User: The target is a DUF1801 domain-containing protein from Paenibacillus.

Target sequence: MHEAVAEYVGNLKPHHKRAVLLLRELVLERLPHAEEGFGHGFPLYRLRREPVVGIAHRKKGLMLYIMRPELVASYSDRLAGQLDGKSCICLKRAGKPLRDDLFPVIEEMLLAL

Starting minibinder: MSLRERIRRIMEKYGLDELYKNPDIVIDEALERFRRLLREAGVEVSDEELFYEFLEFFIVHVAMESGDEREQFRDYVRDLKRALAAQ

Folding the sequences together gives this model.
Amino acid sequence: MHEAVAEYVGNLKPHHKRAVLLLRELVLERLPHAEEGFGHGFPLYRLRREPVVGIAHRKKGLMLYIMRPELVASYSDRLAGQLDGKSCICLKRAGKPLRDDLFPVIEEMLLAL
Amino acid sequence: MSLRERIRRIMEKYGLDELYKNPDIVIDEALERFRRLLREAGVEVSDEELFYEFLEFFIVHVAMESGDEREQFRDYVRDLKRALAAQ
């Protein structure tokens, strides 16, 4: 685990920490060649020096960024209203369970990167 | 391939060219403005690295959509400086 990612995760409340670690595992499993880094205030994953995925715990909730807006748009109907803009998928809101029911759709998008 | 052509190809790949009416002119001006902002923040980068940092900042900024651009730049610079110090 990248040092700055470990520090970020270590500063999260336990419930949020578990959710971020699950998303991280999913991303690394489906993007085994991605370089794990930290930038813009969150874990950031790059392929060939280009950002492709971000995992951000924000005030609004736990966000997954998939930095390919046309790819994300092609899955909008299957994201069950969790798409927030063009590249941001909200996977957990305060007081709500993690939307791990969307993980199969997210896996399809990750494999298309 | 020129730096401008590399930026244009990546912008097209990510649909970012739709954000600008004249991407060729805007790219040159944006890169030099971005270099000045980095320099004011105490960061020096080569011409090749300027391209990758500019593209990263704009890809991530577009993906975040909501938020203060100044705050986003501040967070980006903080983490870039940390990464450069670890080299």

Advisor: All structures and binding outcomes here are computational predictions, and none has been measured.

User: Round 1 swaps the binder's Met64 for proline. What does Met64Pro do?

Advisor: It is predicted to weaken binding sharply. Met64, in the binder's third helix, lies against the target's Phe42 and Tyr65, and with proline the complex cannot be modelled reliably. Proline probably both distorts the helix and falls short of those rings. The starting design remains the current lead.

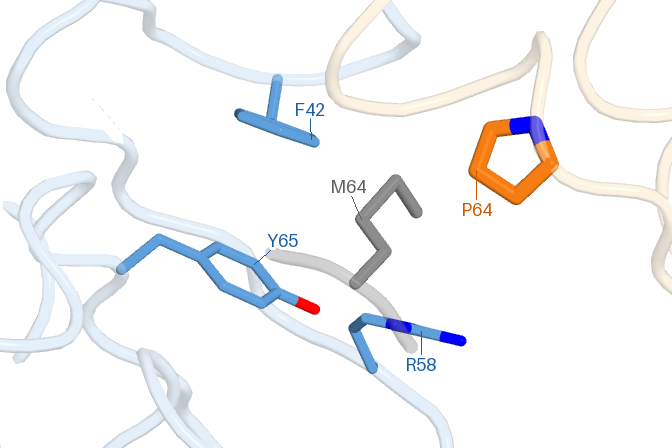
Met64Pro is overlaid on the earlier pose near target Phe42, Arg58 and Tyr65, with the old side chain gray, the new one orange and target residues blue. These views use one predicted model apiece and draw its polar contacts as dashes; the text counts only contacts that most of the models share.

User: What about Tyr14Phe, Glu49Gln and Asp79Gly together?

Advisor: Predicted affinity is far lower, and no dependable binding arrangement emerges. In the current lead, Tyr14 in helix 1 touches target Met67, and Glu49 in helix 3 forms a salt bridge with target Arg49. Asp79 in helix 4 rests against target Phe38 and Gly39 and hydrogen-bonds to the backbone of His40 and Gly41. The swaps remove a hydroxyl and two charges, and any could matter.

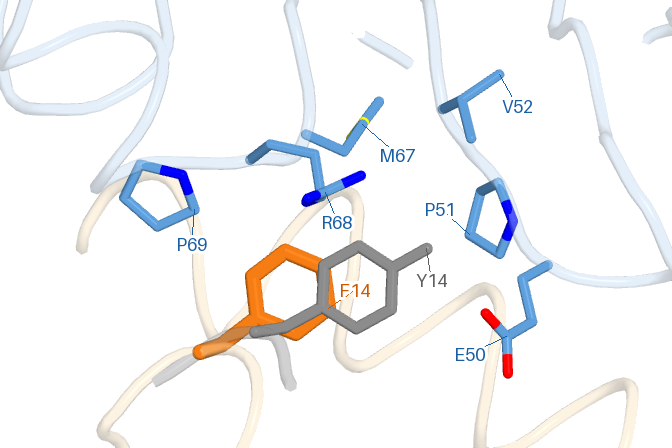
Tyr14Phe is overlaid on the earlier pose near target Glu50, Pro51 and Met67.

User: Round 3 combines Met64Ala, Glu65Gly and Arg78Glu.

Advisor: These are predicted to weaken binding greatly, and the binder sits differently. Ala64 only grazes target Lys86 instead of meeting Phe42 and Tyr65. The binder's loop residue Glu65 lies against target Gly85 and Lys86, hydrogen-bonding to the latter's backbone, whereas glycine just brushes them. Position 78 loses its faint touch on target Gly41. Trimming the neighboring side chains plausibly removes an anchor, though no swap is isolated.

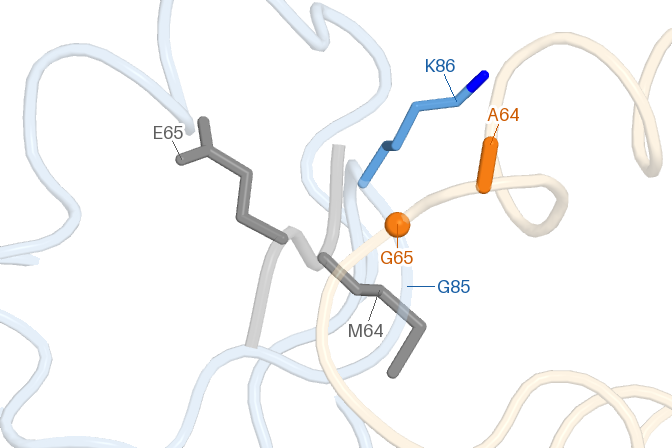
Glu65Gly and Met64Ala appear near target Gly85 and Lys86, with the old binder overlaid on the new pose.

User: And Tyr14Phe with Glu49Pro and Asp79Asn?

Advisor: Predicted affinity falls steeply, with the binder's placement uncertain. The positions from round 2 are altered again, now with a proline that may disturb helix 3 and an uncharged amide facing the target's His40 loop. Their separate effects cannot be told apart.

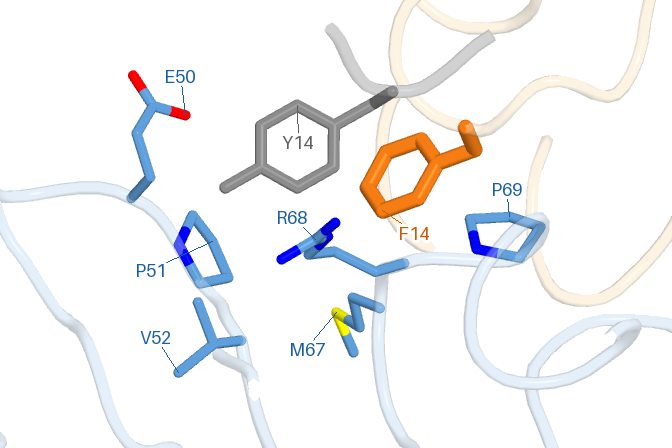
Tyr14Phe is shown near target Pro51, Met67 and Pro69.

User: What does Tyr52Phe do alone?

Advisor: It is predicted to weaken binding markedly. Tyr52, in helix 3, leans against target Arg49, and the variant yields no trustworthy complex. Only a hydroxyl is removed, and it has no evident hydrogen bond to the target, so the contacts don't explain the drop.

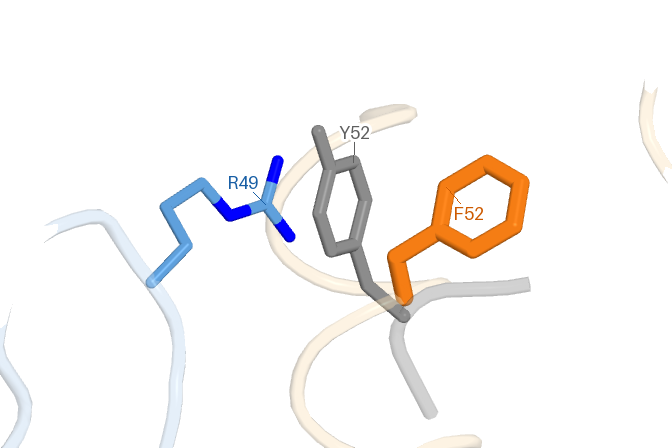
Tyr52Phe is overlaid on the earlier pose beside target Arg49.

User: Round 6 has Leu55Val, Phe57Glu and Ala63Met.

Advisor: Predicted affinity is much lower, without a credible docked structure. All three lie in helix 3: Leu55 makes no lasting target contact, Phe57 skims target His40, and Ala63 fits against target Met67. Methionine might crowd that spot, or glutamate might unsettle the binder's own packing.

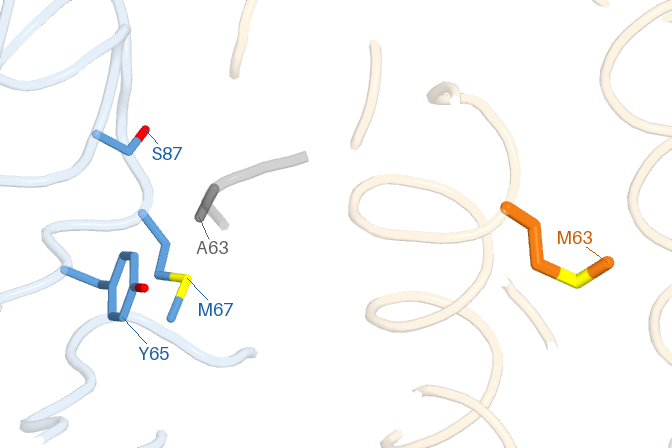
Ala63Met is overlaid on the earlier pose near target Tyr65, Met67 and Ser87.

User: How does Asp79Gln fare?

Advisor: This swap is predicted to weaken binding severely, leaving the complex unresolved. Aspartate's short, charged side chain suits accepting hydrogen bonds from the backbone at target His40 and Gly41. Glutamine is longer and neutral, and probably cannot reproduce that fit.

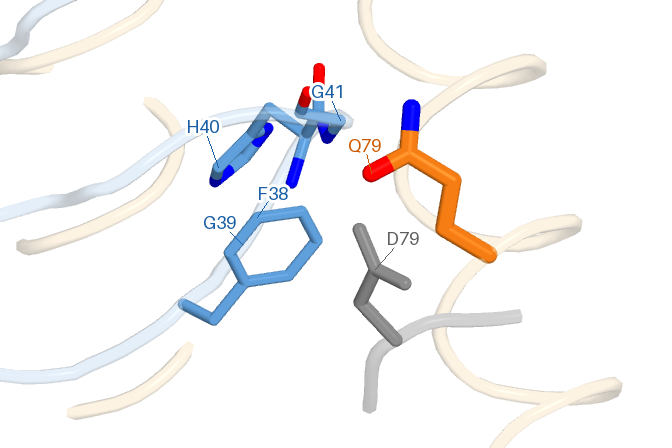
Asp79Gln is overlaid on the earlier pose beside target Phe38, Gly39, His40 and Gly41.

User: Round 8 brings Ile27Thr, Tyr52Phe and Glu56Asp.

Advisor: Together they are predicted to strengthen binding, and all three enter the current lead. Like the glutamate, Asp56 in helix 3 hydrogen-bonds to target His40, pairs with Arg46 and touches Pro51, though it no longer packs against His40. Phe52 still meets target Arg49, and loop position 27 stays off the interface. Binder Glu48 replaces Glu49 as that arginine's salt-bridge partner, while binder Glu65 loses its packing against target Lys86.

Since Tyr52Phe alone lowers predicted affinity, its effect seems to depend on its companions. The shorter acid may seat the helix better, but nothing isolates it.

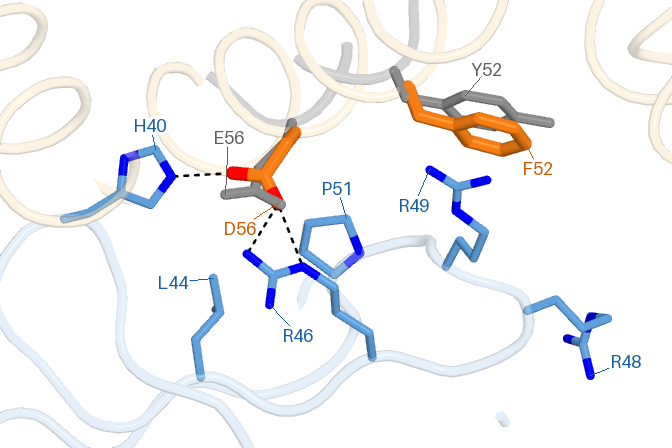
Glu56Asp and Tyr52Phe are shown near target His40, Arg46, Arg49 and Pro51.

User: What does Met64Pro do in this background?

Advisor: Again, predicted affinity is far lower and the binder has no reliable placement. The current lead still sets Met64 against target Phe42 and Tyr65, so the same loss of reach and helix strain probably apply.

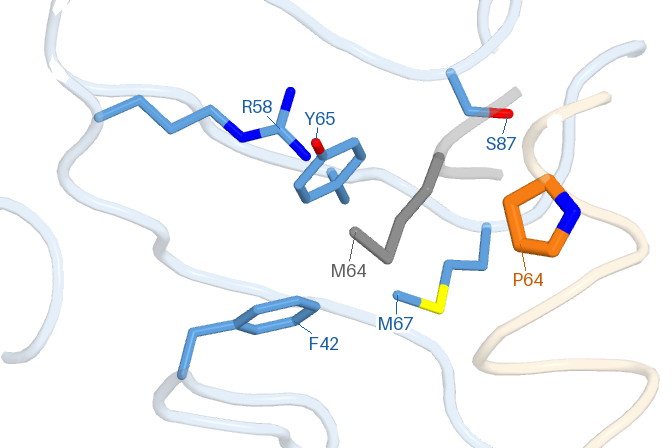
Met64Pro is overlaid on the earlier pose near target Phe42, Tyr65 and Met67.

User: How about Glu48Gln, Ala63Gly and Asp79Glu?

Advisor: The combination is predicted to weaken binding greatly, with no convincing complex. It removes the charge pairing with target Arg49, deletes the methyl against target Met67, and lengthens the acid facing the His40 loop. Keeping a negative charge at binder position 79 is not enough in this company.

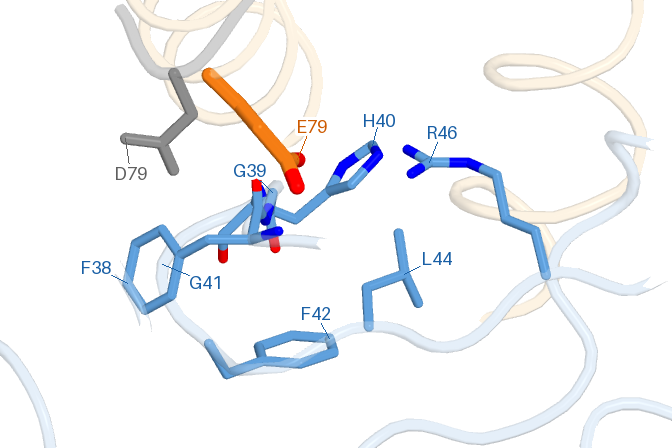
Asp79Glu is overlaid on the earlier pose near target Phe38, Gly39, His40 and Gly41.

User: Round 11 is Met64Ser.

Advisor: Predicted affinity drops sharply, and the binding arrangement becomes uncertain. Small, polar serine is poorly suited to covering target Phe42 and Tyr65. It disrupts helices much less than proline, which suggests that losing methionine's long hydrophobic side chain is itself costly.

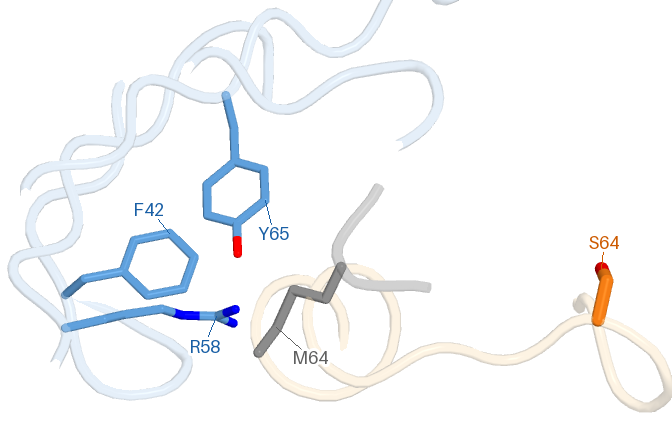
Met64Ser is overlaid on the earlier pose near target Phe42, Arg58 and Tyr65.

User: And Leu55Arg?

Advisor: It is predicted to strengthen binding and joins the current lead. Leucine has no consistent target partner here, but arginine reaches from helix 3 to form a salt bridge with target Glu50. Its length and positive charge likely account for the gain.

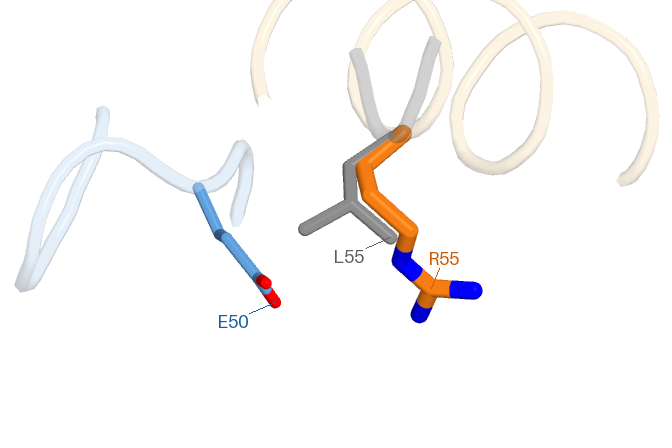
Leu55Arg is shown with target Glu50.

User: What happens with Arg33Glu?

Advisor: Predicted affinity is higher, so the current lead takes this swap too. Position 33, in helix 2, holds no stable target contact before or after. Elsewhere, binder loop residues Tyr20 and Lys21 gain packing against target Pro69 and a salt bridge with Glu70, respectively. Binder Glu49 regains target Arg49, while Asp56 leaves target Pro51. The effect appears indirect, and the contacts don't reveal how it travels.

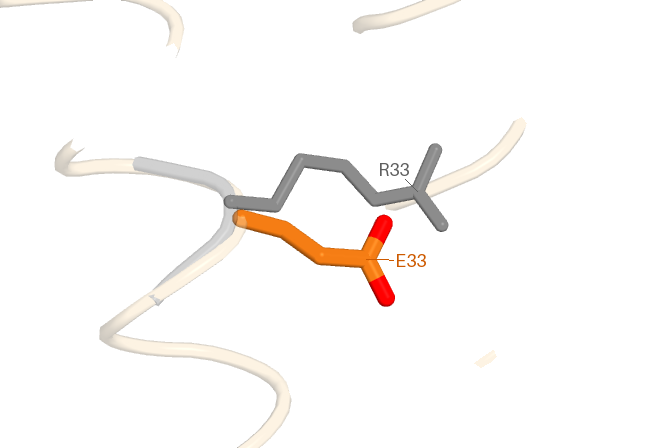
Arg33Glu is shown, with no target residue close enough to draw.

User: Round 14 tries Ile59Tyr.

Advisor: That is predicted to weaken binding. Ile59, in helix 3, touches target Pro51 and Met67. Tyrosine keeps Pro51 but trades Met67 for Glu50, suggesting that a compact branched side chain fills this hydrophobic patch better than a long ring.

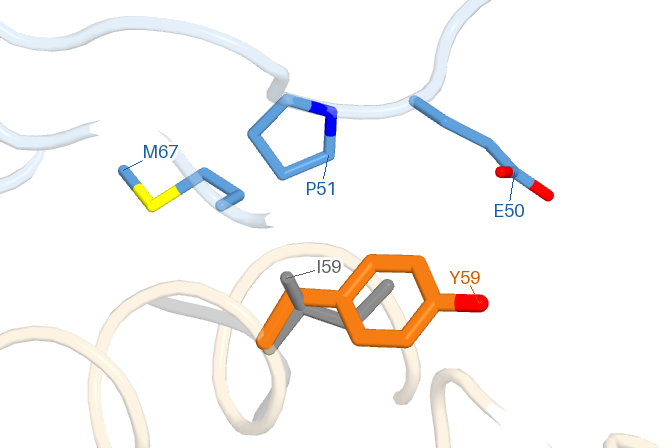
Ile59Tyr is shown with target Glu50, Pro51 and Met67.

User: What about Asp79Asn by itself?

Advisor: Predicted affinity is far lower. Asparagine loses the backbone hydrogen bonds and only skims target Phe38, Gly39 and His40. Binder Asp56 also loses its hydrogen bond to His40, and Asp75 and Tyr76 pull away from it. New packing, of binder Tyr20, Asp56 and Met64 against target Glu70, Pro51 and His40 respectively, does not compensate. Asparagine is nearly aspartate's size, so the charged carboxylate likely organizes this region.

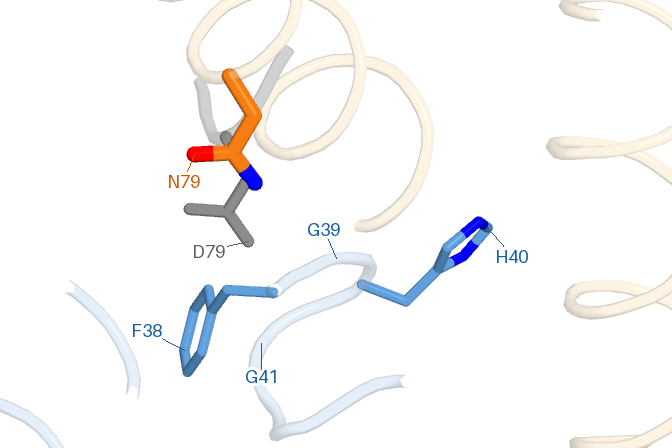
Asp79Asn is shown with target Phe38, Gly39, His40 and Gly41.

User: How does Ala63Gln turn out?

Advisor: It is predicted to weaken binding. Glutamine keeps target Met67, adds contacts with Pro69 and Ser87, and hydrogen-bonds to that serine. However, binder Glu65 gives up its packing and backbone hydrogen bond at target Gly85 and Lys86, pairing with Arg58 instead. The larger side chain seems to displace a more useful interaction.

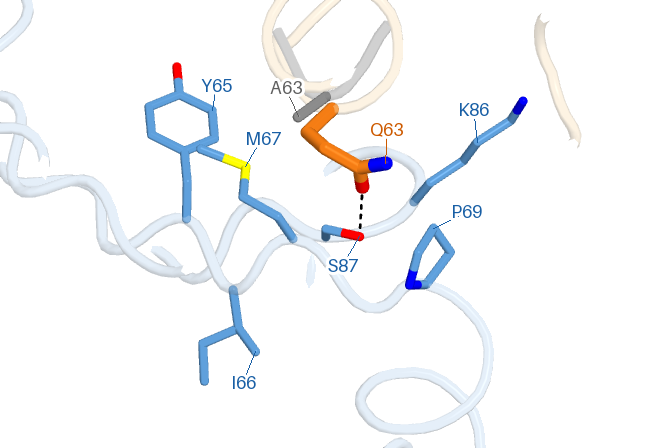
Ala63Gln is shown near target Met67, Pro69, Lys86 and Ser87.

User: Round 17 combines Tyr20Met, Phe57Ser and Asp79Ser.

Advisor: Predicted affinity is much lower, and no well-defined complex results. The swaps remove the ring against target Pro69, the ring grazing target His40, and the carboxylate at the His40 loop. Losing Asp79 could suffice, given the single swaps there, but the others may contribute.

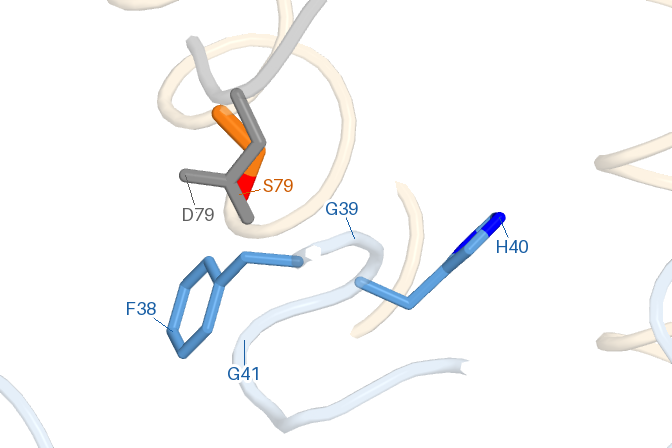
Asp79Ser is overlaid on the earlier pose beside target Phe38, Gly39, His40 and Gly41.

User: Which design comes out best, and what does this target want?

Advisor: The round 13 design, carrying Ile27Thr, Arg33Glu, Tyr52Phe, Leu55Arg and Glu56Asp. Its predicted affinity is far higher than the starting design's, and its interface is modelled with confidence.

Final sequence: MSLRERIRRIMEKYGLDELYKNPDIVTDEALEEFRRLLREAGVEVSDEELFFEFRDFFIVHVAMESGDEREQFRDYVRDLKRALAAQ

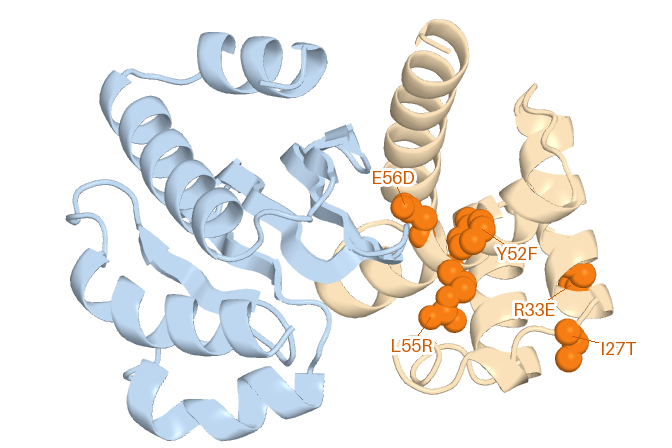
The whole final complex shows the target in pale blue and the binder in pale orange, with side chains that differ from the start as orange spheres.

The predictions favor a binder that grips the target's His40 loop and covers the neighboring hydrophobic surface. Binder position 79 wants aspartate for the backbone hydrogen bonds, with Asp75 and Tyr76 flanking target His40 and Asp56 linking it to Arg46. Position 64 wants a long hydrophobic side chain, here methionine, against target Phe42 and Tyr65. Compact Ile59, Val60 and Ala63 cover target Met67 and its surroundings, leaving binder Glu65 at the Lys86 backbone.

Around the edge, the predictions favor complementary charges: binder Arg55 with target Glu50, an acid at 48 or 49 with target Arg49, Lys21 with target Glu70, and Arg82 with target Glu7. They argue against replacing Asp79, even with an amide, against proline or small residues at 64, and against tyrosine at 59 or glutamine at 63. Phe52 is supported only alongside Thr27 and Asp56.